# Editing a nanobody against a UPF0033 domain-containing protein

The target is a UPF0033 domain-containing protein from unclassified Desulfobacteraceae.

Target sequence: MKRLEDAEKKSDRVLDLRGWSCPWCILKAKSLLLRMSKGQILEVLSTDPEAQINFPLILKKSKDRVIKVEQHKEYFHLFLLRG

Starting nanobody, numbered sequentially along the chain: QVQLQESGGGLVQAGGSLRLSCAASGSLSDFVAVDWDRQAPGKQRELVATISIFSYTRYADSVKGRFTISRDNAKNTVYLQMNSLKPEDTAVYYCNAISSSRSSPGADYWGQGTQVTVSS

This is the structural model for those sequences.
Amino acid sequence: MKRLEDAEKKSDRVLDLRGWSCPWCILKAKSLLLRMSKGQILEVLSTDPEAQINFPLILKKSKDRVIKVEQHKEYFHLFLLRG
Amino acid sequence: QVQLQESGGGLVQAGGSLRLSCAASGSLSDFVAVDWDRQAPGKQRELVATISIFSYTRYADSVKGRFTISRDNAKNTVYLQMNSLKPEDTAVYYCNAISSSRSSPGADYWGQGTQVTVSS
Repeated sequence: MKRLEDAEKKSDRVLDLRGWSCPWCILKAKSLLLRMSKGQILEVLSTDPEAQINFPLILKKSKDRVIKVEQHKEYFHLFLLRG
Repeated sequence: QVQLQESGGGLVQAGGSLRLSCAASGSLSDFVAVDWDRQAPGKQRELVATISIFSYTRYADSVKGRFTISRDNAKNTVYLQMNSLKPEDTAVYYCNAISSSRSSPGADYWGQGTQVTVSS
């Protein structure tokens, strides 16, 4: 049985937004994404559960995408693909 | 290619209930989020509800307290329970899945929609 993609994606940049609330978390992440090259991965660390909803919703209006979400006990990671 | 199929729409009187289903041809764990959107004639498509891969949920203000989104990973299906329906809820309802595939940038999979009509 295959899970999500077996090849682990390395992030090209890491942005620590733990403790930040949205919409500020989105503005910070989008600012950084704009400076990244197409195909690069931004890893975002967050403690705001709204980010699991807000990032997919906002980014789908653009070419950038949330391609992975990893849940940890006290925070989670979002992996954003620069489109 | 993932296919999404909505079902459960129909005609219902105001105050009634319907449950919509969005069946995916693949595993729900391949999506970071699944949404229900709706579009009434002459209006823009609007978000109704969303559920993340870890079951965190969010609702449009217009449906909060009346609609409940849920997921059943064993059946690869996302549901929208719609209670206390109003004529303003009349629309075509679409499910939308946001892929976690790295080779398909932001692949948005859409169903063909299911009509919900609420008579006054």

Every structure and every effect on binding described here is computed rather than measured.

## Mutant 1: S29->V/S100->L

Predicted affinity decreases with S29->V/S100->L. In the starting nanobody, S29 in CDR1 has no stable contact with the target, and S100 in CDR3 only grazes target I67. Both edits replace a small polar side chain with a hydrophobic one, but the mutant cannot be placed reliably on the target, so the cause is unclear. The start remains the working design.

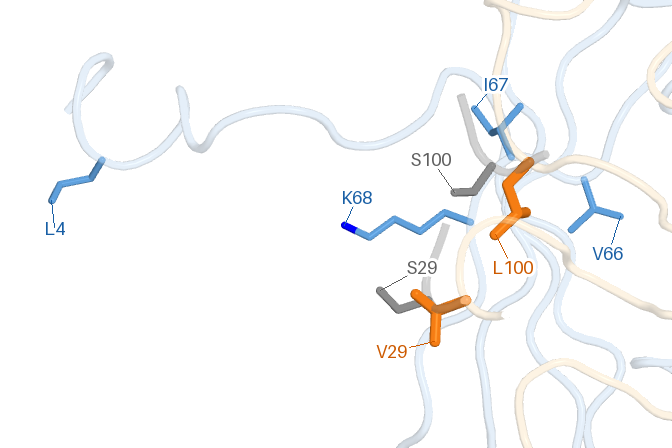
S29->V/S100->L is shown with target L4, V66, I67 and K68, with old side chains in gray, new ones in orange and target residues in blue. Each close-up shows one of several predicted models, with close polar atoms joined by dashes; some don't hold up in repeat predictions, and the text doesn't count them.

## Mutant 2: V32->A/R58->I

The pair V32->A/R58->I is expected to reduce affinity. Binder V32 in CDR1 rests against target V66, K68 and V69. Binder R58 in CDR2 forms a salt bridge with target E50, lies against target I53 and hydrogen-bonds to target N54. The mutant's pose is uncertain, but alanine offers less packing surface and isoleucine cannot make polar bonds with its side chain, so either could be responsible. Both edits are dropped.

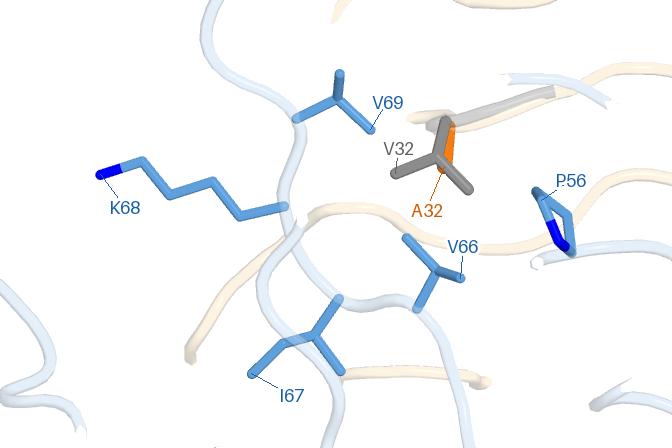
V32->A is overlaid on the earlier pose, beside target P56 and V66 to V69.

## Mutant 3: I53->G/G106->Y

For I53->G/G106->Y, the predicted effect is negative. Binder I53 in CDR2 only brushes target V69, while G106 in CDR3 hydrogen-bonds through its backbone to target R65. Removing one glycine and adding another might change the shapes these loops prefer, though no dependable pose is available to show it. The working design is unchanged.

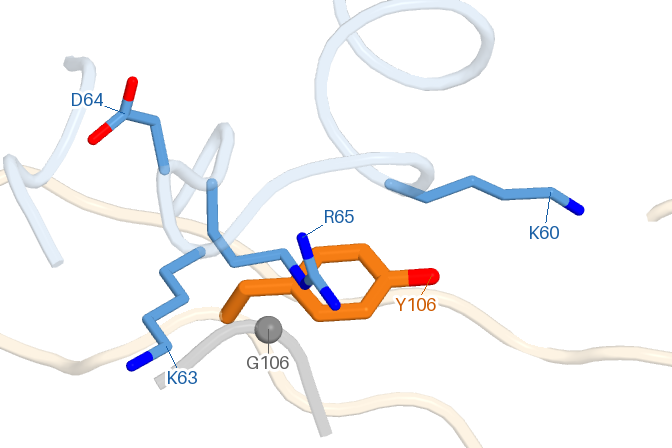
G106->Y is overlaid on the earlier pose, beside target K60, K63, D64 and R65.

## Mutant 4: F54->D/Y56->F

Predicted binding is weaker with F54->D/Y56->F, both in CDR2. Binder F54 covers target V69, E70 and Q71, and binder Y56 sits against target P49, E50 and I53, with a hydrogen bond to E50. Aspartate may bring a negative charge close to E70, and phenylalanine lacks tyrosine's hydroxyl. These remain guesses because the pose is unresolved, and neither edit is kept.

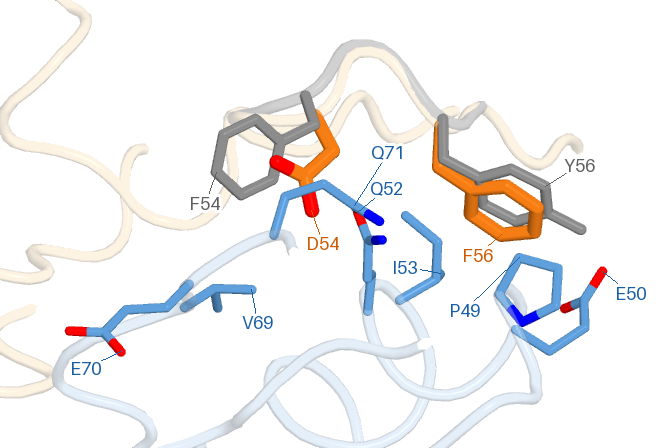
F54->D/Y56->F is overlaid on the earlier pose, with target P49, E50, Q52, I53 and V69 to Q71.

## Mutant 5: A33->L/F54->L

With A33->L/F54->L, predicted affinity increases greatly. In CDR1, A33 reaches only target P56, whereas L33 meets target I53, P56 and L57, a nonpolar helical patch that plausibly suits the larger side chain. Binder L54 keeps target V69 and Q71 and exchanges E70 for Q52.

The pose also shifts. Binder D108 takes over from D35 in the salt bridge with target K60, binder I53 settles against target V69, and S100 meets target I67. Binder V32 leaves target V69, and framework L47 leaves target L57. The gain cannot be assigned to either leucine alone, and both enter the working design.

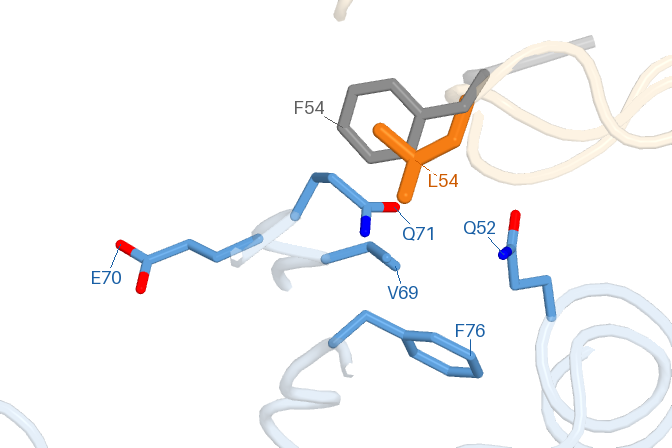
F54->L is shown with target Q52, V69, E70, Q71 and F76.

## Mutant 6: R58->L/D108->E

The predicted effect of R58->L/D108->E is strongly negative. Both original residues form salt bridges, binder R58 with target E50 and binder D108 in CDR3 with target K60. Leucine removes the first charge, while glutamate keeps the second on a longer side chain. No reliable pose emerges, but as in mutant 2, losing the partner for E50 is a plausible cost. The edits are discarded.

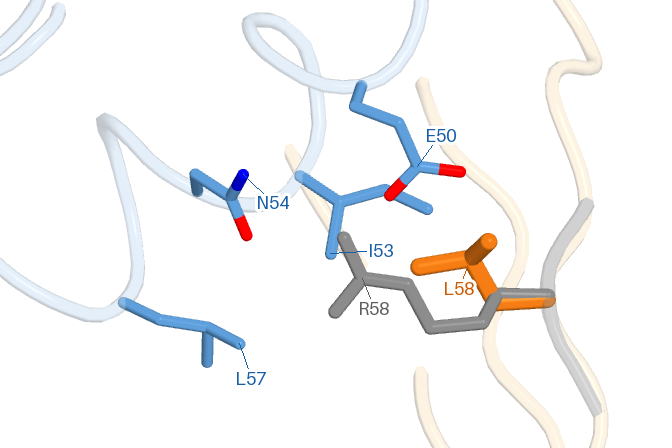
R58->L is overlaid on the earlier pose, beside target E50, I53, N54 and L57.

## Mutant 7: L28->I/G106->Q

Together, L28->I/G106->Q are expected to enhance affinity. Binder position 28 in CDR1 has no lasting target contact with either side chain, and position 106 now only skims target R65, as glycine or as glutamine. Elsewhere in CDR3, R102 gains contact with target L81, and D108 nestles against target K60. The edited residues' own contacts do not explain the gain, which may come from how the loops settle. Both edits are carried forward.

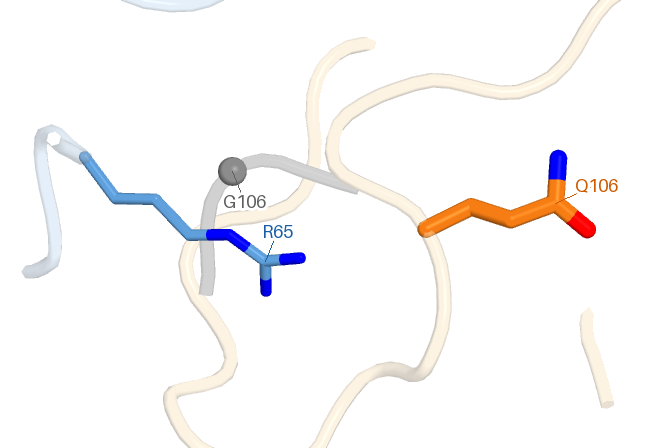
G106->Q is shown beside target R65, with the earlier binder overlaid on the new pose.

## Mutant 8: R58->K/S100->Y

Predicted binding is much weaker with R58->K/S100->Y. Binder K58 preserves the salt bridge to target E50 and the contact with target I53, but loses the hydrogen bond to target N54. Y100 extends from target I67 to K68, while other CDR3 contacts disappear: binder I98 with target L57, R102 with target I67, and A107 with target K60. This suggests that the bulky ring displaces the loop. The working design stays as it is.

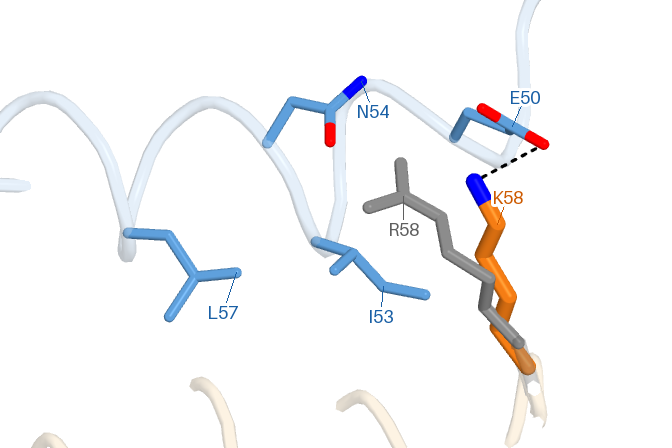
R58->K is shown with target E50, I53, N54 and L57.

## Mutant 9: I53->S/R58->K

Predicted affinity increases with I53->S/R58->K. Binder S53 retains only a faint touch on target V69, where isoleucine was packed. K58 again gives up target N54, pairs with target E50 and lies along E50 and target I53. These contacts offer no clear reason for the gain. They do show that lysine can be accommodated, which points to Y100 as the likelier problem in mutant 8. Both edits join the working design.

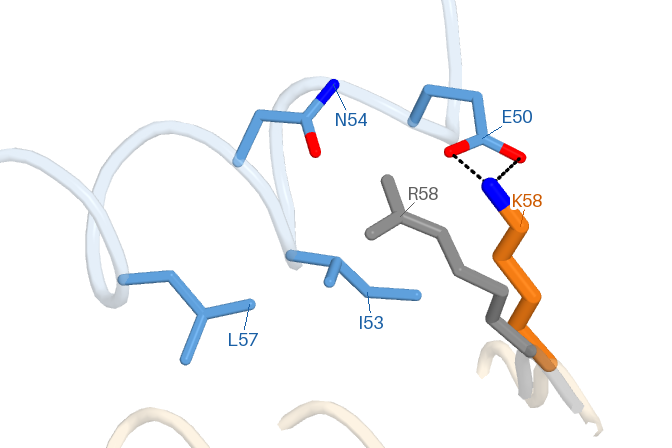
R58->K in this mutant is drawn beside target E50, I53, N54 and L57.

## Mutant 10: N96->K/A107->D

The CDR3 edits N96->K/A107->D are expected to reduce affinity sharply. Binder N96 hydrogen-bonds to target K60, whereas K96 puts a positive charge beside that lysine and probably repels it. Binder A107 fits against target K60 and R65, but D107 holds on to neither despite its complementary charge. Binder I98 also loses target L57, and R102 loses target L81. Neither edit is retained.

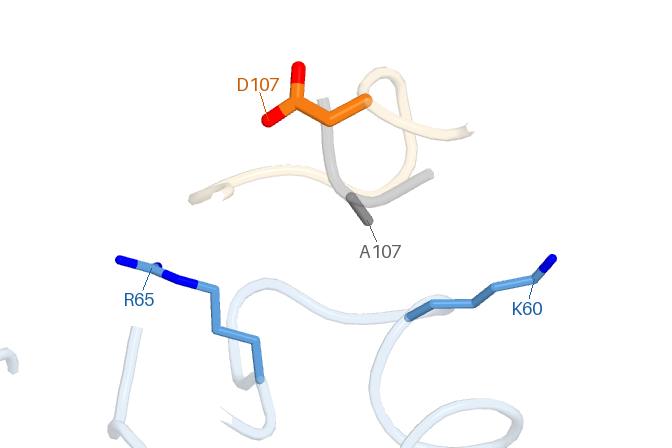
A107->D is shown with target K60 and R65.

## Mutant 11: D35->T

Predicted binding is stronger with D35->T. Having lost its salt bridge in mutant 5, binder D35 in CDR1 merely grazes target L57, and T35 makes no persistent contact at all. The benefit belongs to this one edit but involves no new interaction. A possible explanation is that an unpaired charge near a hydrophobic surface is costly to shield from water. T35 becomes part of the working design.

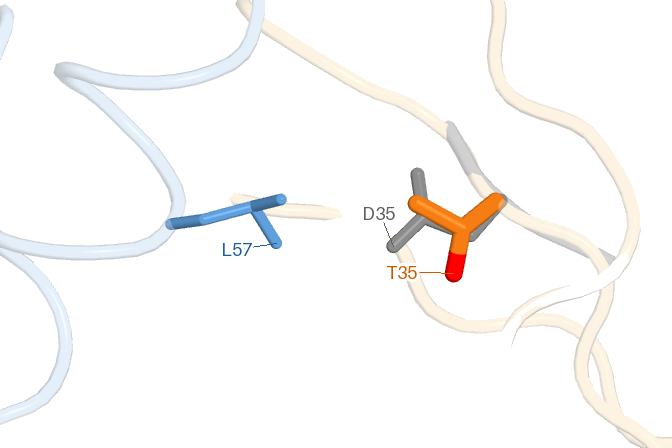
D35->T is shown beside target L57.

## Mutant 12: Y56->S/S100->I

With Y56->S/S100->I, predicted affinity decreases steeply. Binder Y56 covers target P49 and I53 and hydrogen-bonds to target E50, and S56 replaces all this with a hydrogen bond to target Q52. Binder K58 also loses target I53. I100 adds target K68 to the contact with I67, but this evidently does not compensate and could itself crowd the loop. Both edits are set aside.

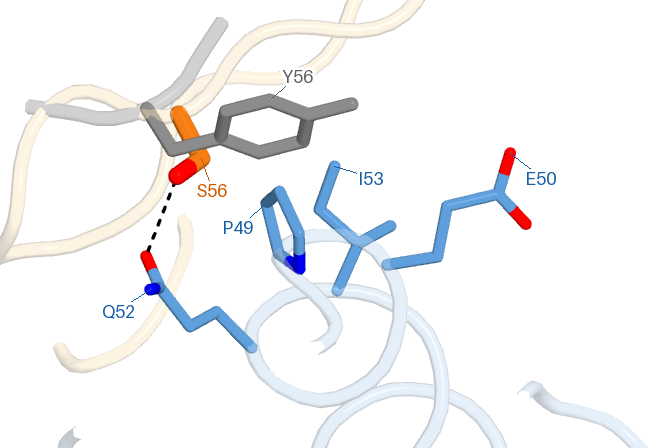
Y56->S is shown with target P49, E50, Q52 and I53.

## Mutant 13: L54->F/Q106->G

Restoring two starting residues through L54->F/Q106->G has a strongly negative predicted effect. Binder F54 adds target E70 to leucine's contacts, and G106 lightly touches target R65 and V66. Binder Y56 gains packing with target E50, and P105 with target I67. However, binder K58 loses target I53, I98 loses target L57, and R102 loses target L81. The new contacts seem to come at the expense of the wider fit, so L54 and Q106 stay.

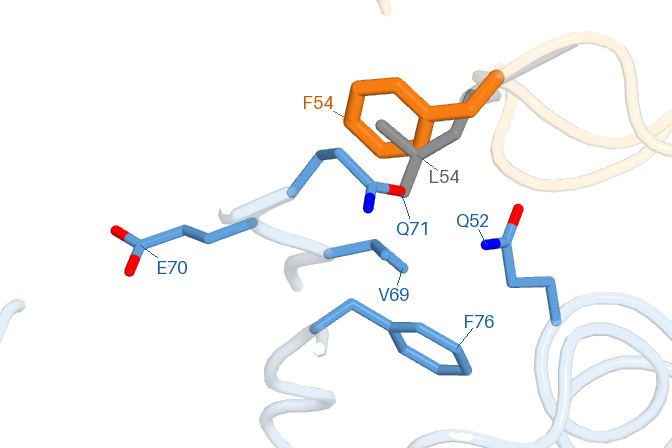
L54->F is shown with target Q52, V69, E70, Q71 and F76.

## Mutant 14: V32->I/L54->V

The combination V32->I/L54->V is expected to reduce affinity. Binder I32 keeps valine's contacts with target P56 and V66 and also reaches I67. The shorter V54 still meets target V69 and Q71 but no longer Q52. Leucine's reach between the target's helix and strand may matter more than extra bulk at binder position 32. The working design is unaltered.

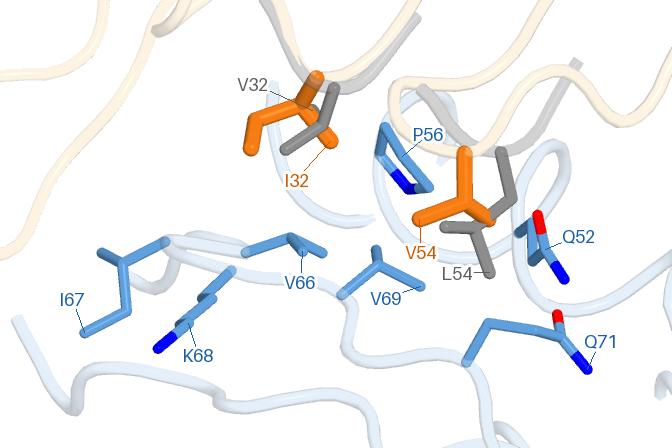
V32->I/L54->V is shown with target Q52, P56, V66 to V69 and Q71.

## Mutant 15: Y56->L/D108->S

Predicted binding is far weaker with Y56->L/D108->S. Binder L56 lies against target P49, Q52 and I53 but cannot hydrogen-bond to E50. S108 loses the salt bridge with target K60 and scarcely reaches it, and binder S52 stops packing against target Q52. Hydrophobic contact apparently does not make up for the missing polar bonds, and the edits are dropped.

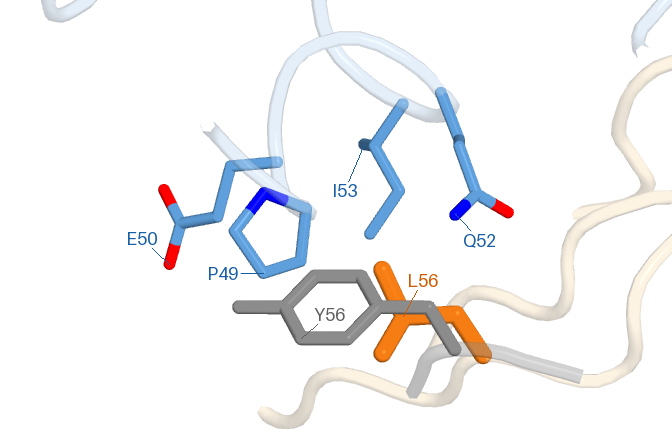
Y56->L is shown with target P49, E50, Q52 and I53.

## Mutant 16: R102->P/S103->R

Predicted affinity is essentially unchanged by R102->P/S103->R in CDR3. Binder R102 leans on target I67 and L81, while P102 keeps only I67. Binder position 103 has no stable target contact before or after. This part of the loop appears tolerant, and the L81 contact may be dispensable. With no clear gain, the edits are not adopted.

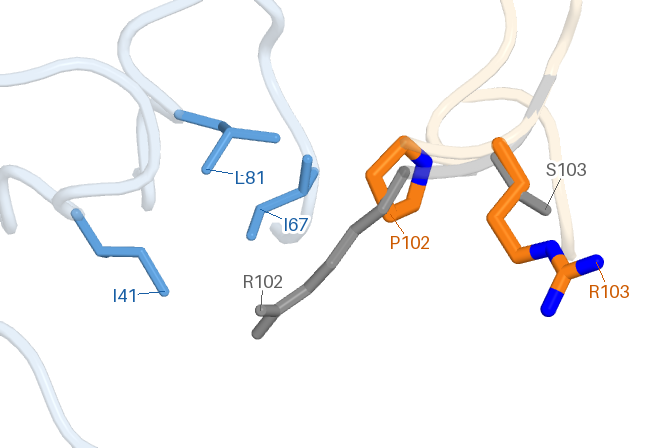
R102->P/S103->R is shown with target I41, I67 and L81.

## Mutant 17: S52->D/L54->I

For S52->D/L54->I, the predicted effect is large and negative. Binder S52 in CDR2 sits against target Q52 and hydrogen-bonds to it, and L54 spans target Q52, V69 and Q71. The mutant adopts a different pose in which neither new residue engages the target steadily. A charge at the serine's snug site, or isoleucine's branching near the backbone, could upset the fit. Neither edit is kept.

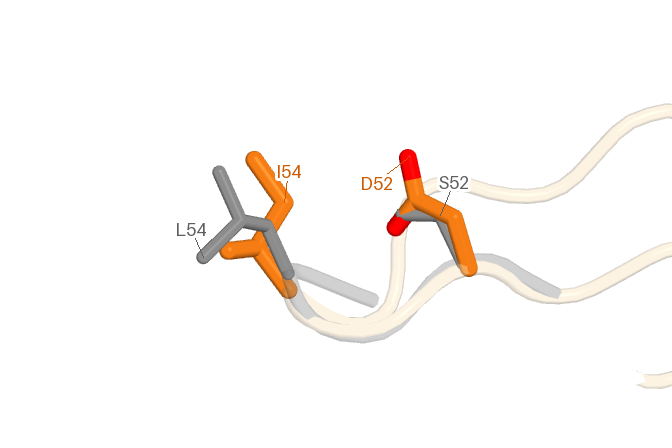
S52->D/L54->I is shown with the earlier binder overlaid on the new pose, where no target residue is near enough to draw.

## Mutant 18: L54->N/S104->R

Predicted affinity decreases markedly with L54->N/S104->R. Binder N54 hydrogen-bonds to target Q52 but gives up leucine's packing, and binder S52 no longer packs against Q52 either. In CDR3, S104 has no steady contact, while R104 brushes the like-charged target R65. The lost nonpolar contact seems the likelier cause, although the arginine may contribute. The working design is retained.

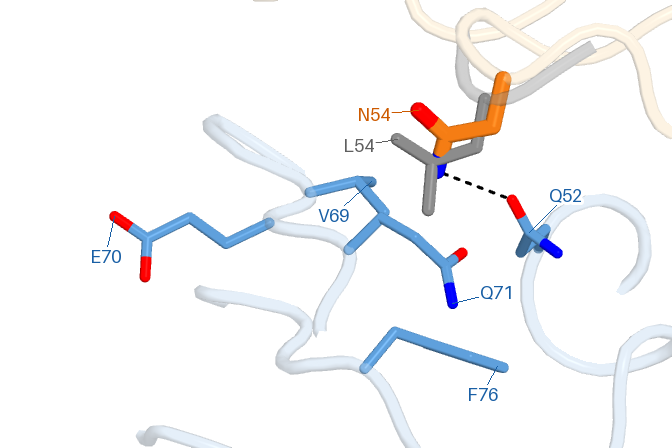
L54->N is shown with target Q52, V69, E70, Q71 and F76.

## Mutant 19: K58->R/A107->G

Predicted binding is weaker with K58->R/A107->G. Binder R58 keeps the salt bridge to target E50 and regains the hydrogen bond to target N54, and Y56 gains packing with E50. G107 loses alanine's contact with target K60 and only grazes R65, while D108 no longer packs against K60. The missing methyl group may loosen CDR3, though arginine's share is not isolated. Both edits are discarded.

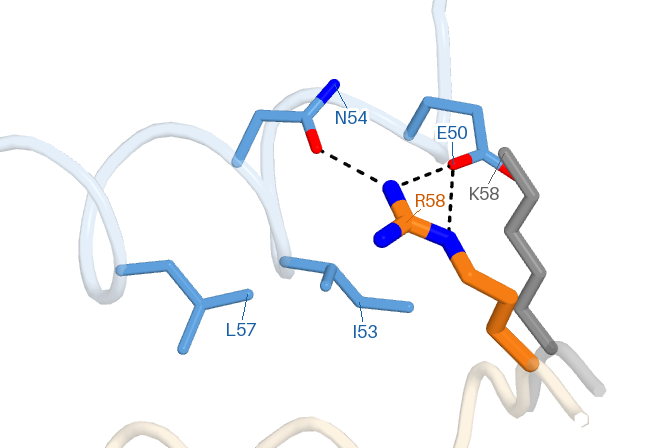
K58->R is shown with target E50, I53, N54 and L57.

## The final design

The best design is mutant 11, which carries L28->I/A33->L/D35->T/I53->S/F54->L/R58->K/G106->Q. Its interface is modelled with confidence, and its predicted binding is much stronger than that of the start.

Final sequence: QVQLQESGGGLVQAGGSLRLSCAASGSISDFVLVTWDRQAPGKQRELVATISSLSYTKYADSVKGRFTISRDNAKNTVYLQMNSLKPEDTAVYYCNAISSSRSSPQADYWGQGTQVTVSS

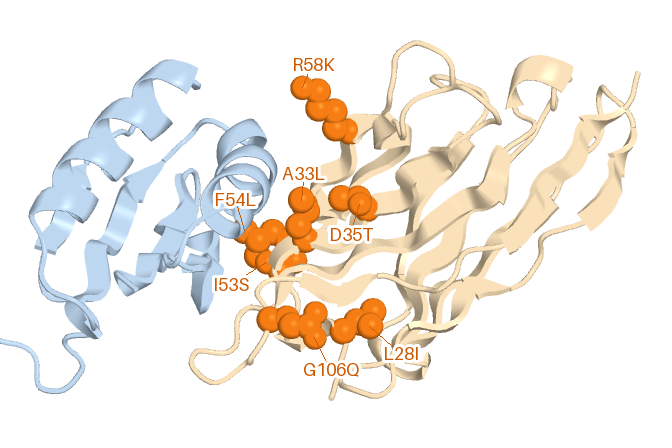
The final complex shows the target in pale blue and the binder in pale orange, with side chains that differ from the start as orange spheres.

## What this target wants

The predictions favor hydrophobic cover for the target's helical patch of I53, P56 and L57, supplied by binder L33 and I98, with V32 and T50 alongside. At binder position 54 they favor leucine, spanning target Q52, V69 and Q71, next to a small S52 that hydrogen-bonds to Q52. Target E50 is best served by tyrosine at binder position 56 and a positive side chain at 58, preferably lysine. Target K60 suits a hydrogen bond from N96, a salt bridge from D108 and close packing by A107.

The predictions disfavor a positive charge beside target K60, an unpaired aspartate at binder position 35, and side chains bulkier than serine at binder position 100, while positions 102 and 103 look more forgiving. Only D35->T is tested alone, so the other preferences are inferred from paired edits and modelled contacts.